# Reading the surface of a P-II protein through antibody variants

Near the end of a helix in nitrogen regulatory protein P-II from Bacillota sits an asparagine that hydrogen-bonds to both chains of our starting antibody Fv. Around it lie small hydrophobic patches and charged side chains.

Target sequence: MQVLFLVLHKVEKLDDLLVVLQNNGITGGTIIESKGMINTLKSNNNFIIESLKIFLEDPREASKTLFFILEKEKVEIARKVIDEALGGINNPNTGIMFGFDLAFVDGLNN

Starting Fv: VH: QVQLVQSGAEVKKPGASVKVSCKASGYTFTSHFIHWVRQAPGQGLEWMGWIDPYNGNTNYAQKVQGRVTMTADTSTSTAYMDLRSLRSDDTAVYYCARNELYVGIAVWGQGTTVTVSS VL: DIVMTQTPLSLSVTPGQPASISCKSSQSLQLSETFNFLYWYLQKPGQPPQLLIYEASKRASGVPDRFSGSGSGTDFTLKISRVEAEDVGIYYCMQTRLPPQTFGQGTKVEIK

All structures and binding outcomes here come from computation, and none has been measured. H: and L: mark the antibody's heavy and light chains, while target residues, like that asparagine, N23, have no prefix. Numbering is sequential along each chain. Each design modifies the best one so far, the baseline, and is compared with it.

## The charged edges

Problem: What does L:L31->V do in CDR-L1?

Solution: Computed binding is about the same, so the baseline stays. Leucine rests against D15 and D16, whereas the shorter valine reaches only D15. L:T34 gains a hydrogen bond to D16 while heavy-chain bonds to N23 and N24 disappear, so gains and losses may offset each other.

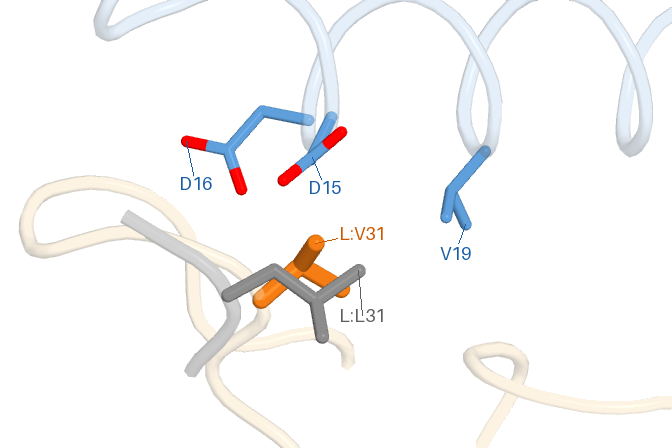
L:L31->V beside D15, D16 and V19, with the old side chain gray, the new one orange and target residues blue. Dashes in these pictures mark polar contacts in a single prediction; a bond that most other predictions lack is treated as absent in the text.

Problem: How does H:Y54->R fare in CDR-H2?

Solution: It is predicted to bind about equally, and tyrosine stays. Ring packing against E71 and K74 gives way to a salt bridge with E71, perhaps balanced by hydrogen bonds lost at E73 and N24.

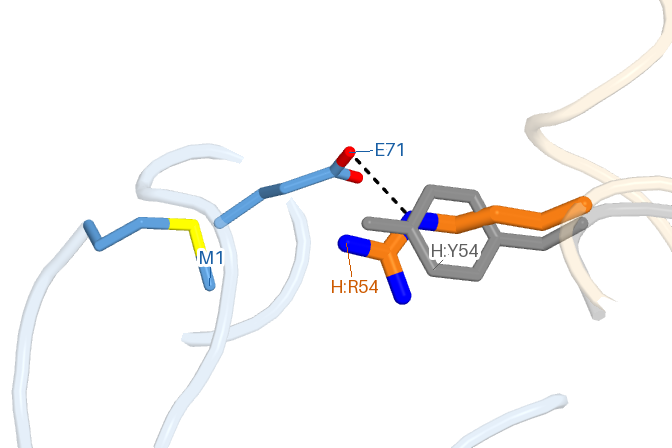
H:Y54->R near M1 and E71, with the old binder overlaid on the new pose.

## Loops facing the helices

Problem: What happens with H:L101->P in CDR-H3?

Solution: Computed binding goes up, and proline enters the baseline. Both residues lie against I77, so the contacts do not explain the gain. Proline's restricted backbone may help hold the loop in shape.

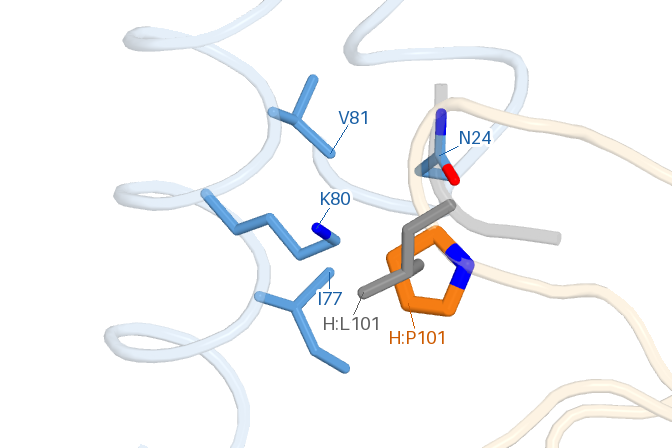
H:L101->P among N24, I77, K80 and V81.

Problem: What about L:S32->R together with L:F37->W in CDR-L1?

Solution: The pair is predicted to bind far worse and is dropped. In the baseline, L:S32 has no lasting contact and L:F37 covers D16, V19 and V20. The variant cannot be placed reliably on the target. Tryptophan may crowd the helix, but either substitution could be responsible.

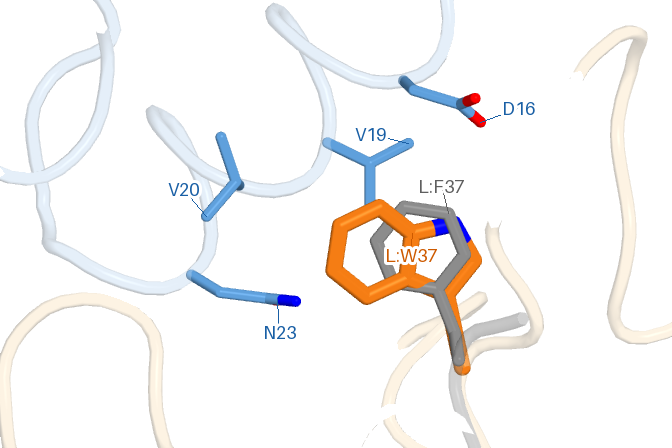
L:F37->W with D16, V19, V20 and N23.

Problem: What if H:F33->L in CDR-H1 accompanies L:L31->V?

Solution: This design is predicted to bind better, and both substitutions carry forward. H:L33 touches N24 as well as G25, which the phenylalanine already reached, and L:V31 trades D16 for D15. Valine alone was neutral earlier, hinting that the flexible leucine helps, though leucine is not tested separately.

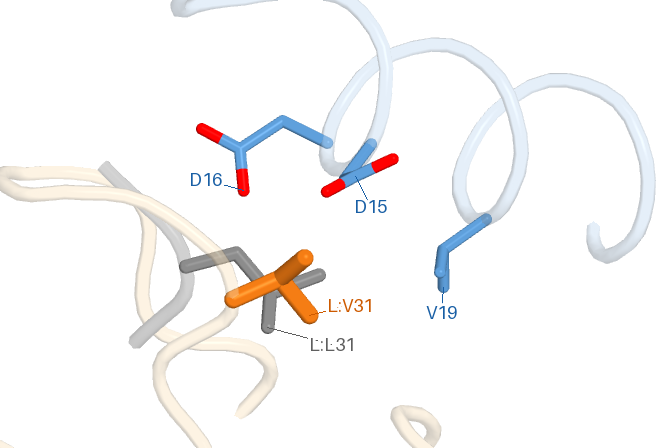
L:L31->V next to D15, D16 and V19.

Problem: Where does H:L33->A lead?

Solution: Computed binding falls sharply, so leucine remains. Alanine loses the packing against N24 and G25, and H:Y54 also lets go of E73. A lone methyl group seems too short to reach the end of this helix.

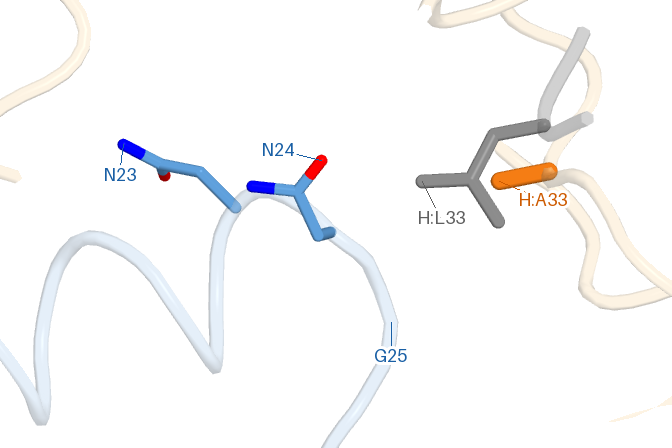
H:L33->A facing N23, N24 and G25.

Problem: How does CDR-L1 respond to L:F35->R?

Solution: Predicted binding holds level, and the baseline is unchanged. Arginine preserves the ring's packing on D16 and V20, forms a salt bridge with D16 and hydrogen-bonds to the A85 backbone. The cost of taking a charge out of water, plus lost heavy-chain contacts with E73 and K80, may cancel those gains.

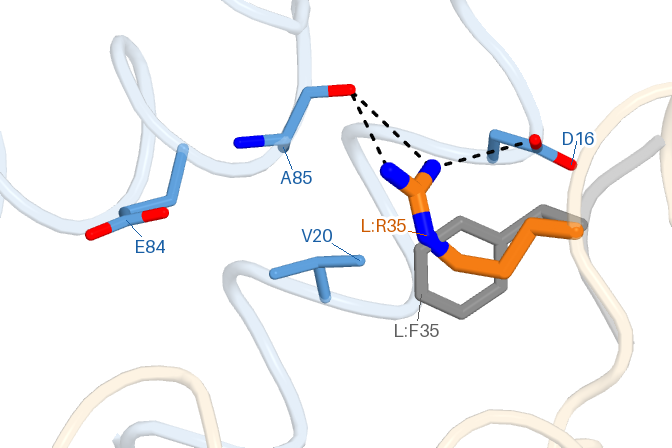
L:F35->R amid D16, V20, E84 and A85.

Problem: What comes of pairing L:T34->Y in CDR-L1 with L:T96->F in CDR-L3?

Solution: Computed binding goes down, and neither is kept. L:Y34 leans on E12 and K13, where threonine only grazed K13. L:F96 keeps the backbone hydrogen bond to N23 but replaces the side-chain bond with packing. Depriving that amide of a polar partner is a plausible cause, although the two effects cannot be separated.

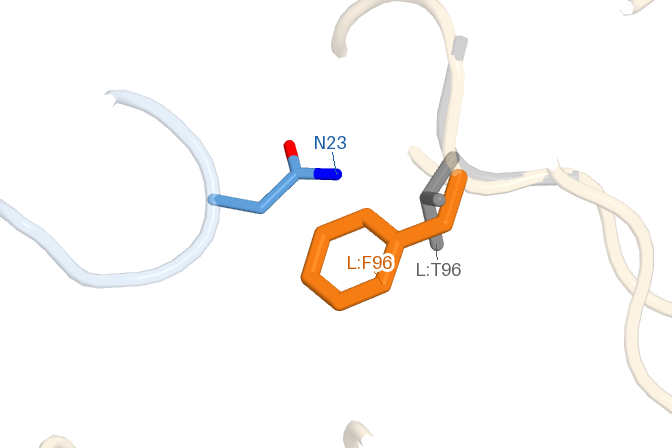
L:T96->F beside N23.

Problem: What does L:F37->L do in CDR-L1?

Solution: It is predicted to bind better and becomes the baseline. Phenylalanine pressed against D16, V19 and V20, while leucine only brushes V19, V20 and N23. The antibody shifts: H:W50 meets Q22 and T27, and H:L33 moves from N24 to T27, while the H:D52 salt bridge to K74 and H:Y54 packing on E71 disappear. The smaller side chain may let the whole Fv settle more favorably.

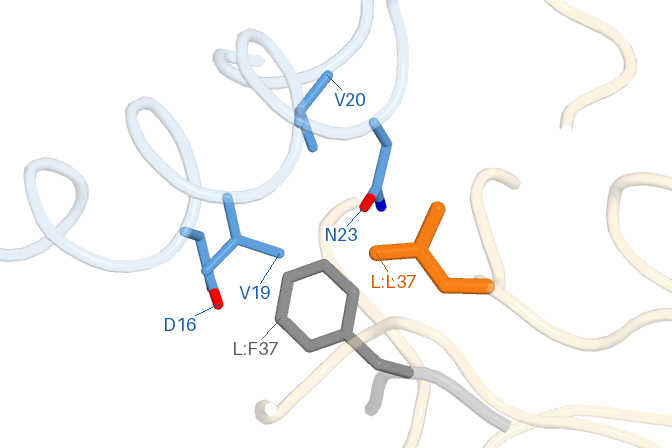
L:F37->L alongside D16, V19, V20 and N23.

Problem: In the same loop, how does L:V31->W fare?

Solution: Modelled binding weakens, so valine stays. Tryptophan retains packing on D16 and A85 and adds V20, but valine's backbone hydrogen bond to K13 is gone. Despite new bonds to Q22, the heavy chain loses contacts with N109 and V81, suggesting that the large ring disturbs the wider fit.

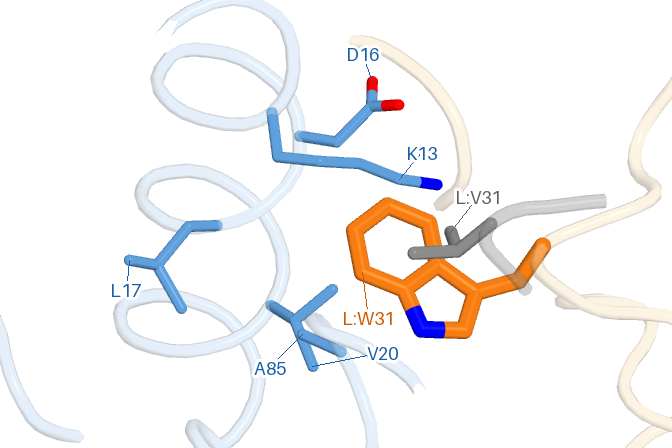
L:V31->W among K13, D16, L17, V20 and A85.

Problem: And L:L37->Y?

Solution: The design is predicted to bind worse and is set aside. Tyrosine turns leucine's glancing contacts with V19, V20 and N23 into full packing, yet H:Y54 loses N109 and H:N55 loses its hydrogen bond to T27. An aromatic ring here seems to buy local contact at the heavy chain's expense.

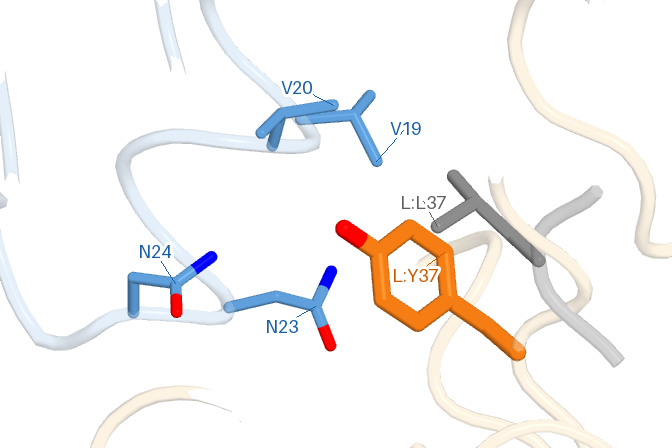
L:L37->Y opposite V19, V20, N23 and N24.

## CDR-H2 and the target's loops

Problem: What is the effect of H:N57->Y?

Solution: Computed binding hardly moves, and asparagine is retained. Its hydrogen bonds to the backbone and side chain of T27 become ring packing on the same residue. Threonine carries both a hydroxyl and a methyl group, which may let it suit either partner.

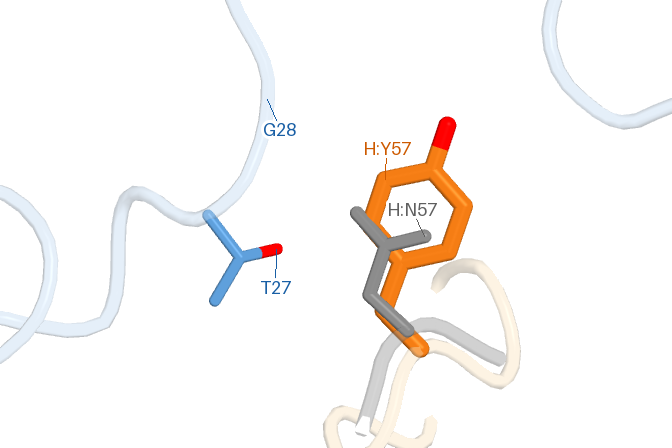
H:N57->Y near T27 and G28.

Problem: What follows from H:Y54->L?

Solution: Predicted binding is similar, leaving the baseline in place. Tyrosine lies against L108 and N109 and makes a backbone hydrogen bond to N109, whereas leucine merely skims N109. With arginine also neutral in the earlier pose, this position appears tolerant.

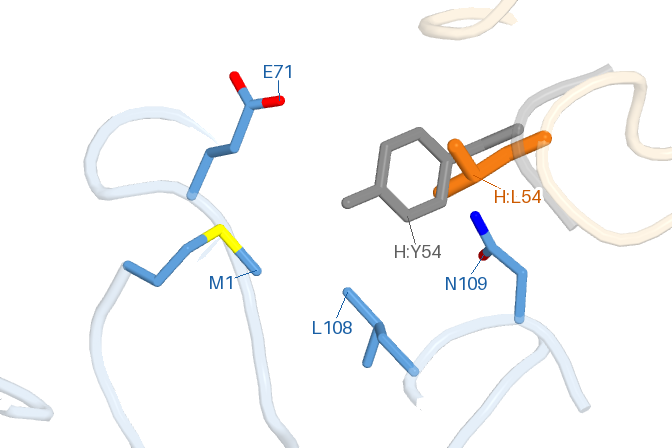
H:Y54->L with M1, E71, L108 and N109.

## The central asparagines and the flanking helix

Problem: How do H:Y102->V in CDR-H3 and L:R97->K in CDR-L3 fare together?

Solution: Computed binding drops, and both are discarded. Lysine preserves arginine's salt bridge to D16. Valine keeps K80 and V81 and adds E84, but lacks tyrosine's I77 contact and backbone hydrogen bond to N24. Other heavy-chain contacts move from Q22 and T27 back toward E71 and K74. Losing the ring may be the cause, but neither substitution is tested alone.

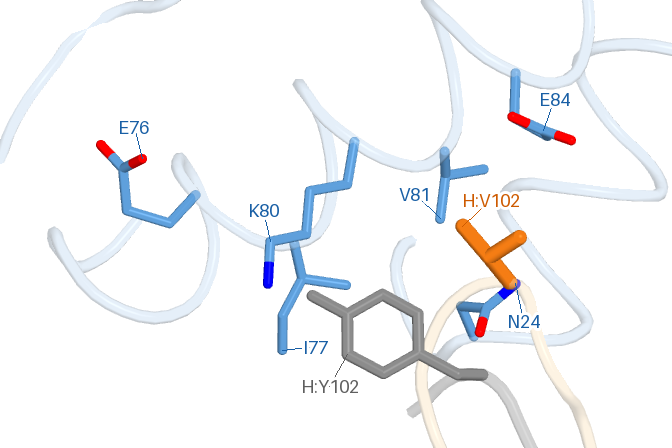
H:Y102->V among N24, I77, K80, V81 and E84.

Problem: What does H:N99->Y do in CDR-H3?

Solution: It is predicted to bind worse, so asparagine stays. A hydrogen bond to the N23 backbone becomes packing against N23 and N24, while H:L33 loses T27 and H:Y54 loses N109. This spot probably suits a compact polar group better than a ring.

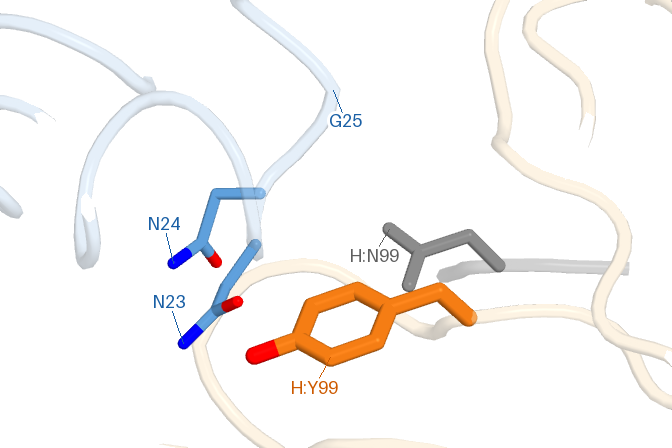
H:N99->Y beside N23, N24 and G25.

Problem: What happens with L:E55->Q in CDR-L2?

Solution: Computed binding is essentially unchanged, and glutamate remains. It sits near the similarly negative E84, while neutral glutamine makes no persistent contact. The repulsion may be mild because L:K58 forms a salt bridge with E84.

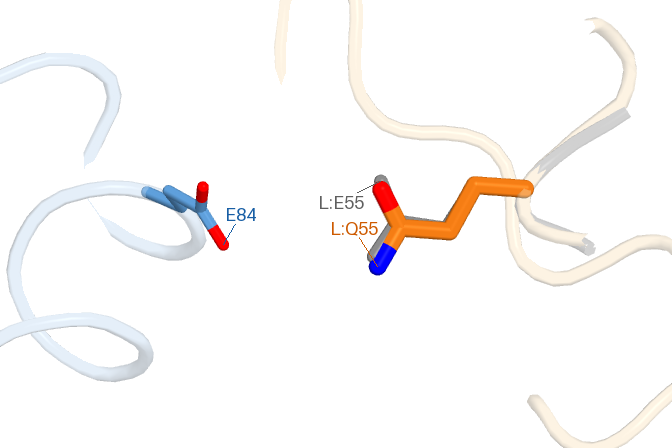
L:E55->Q near E84.

## What this target wants

The best design overall combines H:F33->L, H:L101->P, L:L31->V and L:F37->L. It is predicted to bind far better than the start, and its interface is modelled with confidence.

Final Fv: VH: QVQLVQSGAEVKKPGASVKVSCKASGYTFTSHLIHWVRQAPGQGLEWMGWIDPYNGNTNYAQKVQGRVTMTADTSTSTAYMDLRSLRSDDTAVYYCARNEPYVGIAVWGQGTTVTVSS VL: DIVMTQTPLSLSVTPGQPASISCKSSQSLQVSETFNLLYWYLQKPGQPPQLLIYEASKRASGVPDRFSGSGSGTDFTLKISRVEAEDVGIYYCMQTRLPPQTFGQGTKVEIK

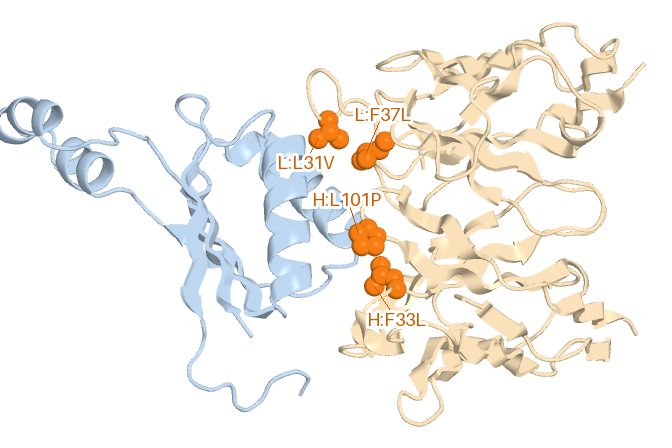
The whole final complex, with the target pale blue, the binder pale orange and side chains that differ from the start as orange spheres.

The predictions favor compact polar partners for N23, supplied by H:N99 and probably L:T96. Around them, they favor leucine at H:33 to reach G25 and T27, proline at H:101 against I77 and, less certainly, tyrosine at H:102 across I77, K80 and V81. CDR-H2 surrounds T27, while positive side chains at L:97 and L:58 pair with D16 and E84.

On the light chain, modest aliphatic residues suit L:31 and L:37. Positions H:54, H:57, L:35 and L:55 accept the alternatives tried without a predicted gain. The models argue against trimming H:33 to alanine and against aromatic bulk at L:31, L:37 or H:99, where extra local packing can come with lost contacts elsewhere in the interface.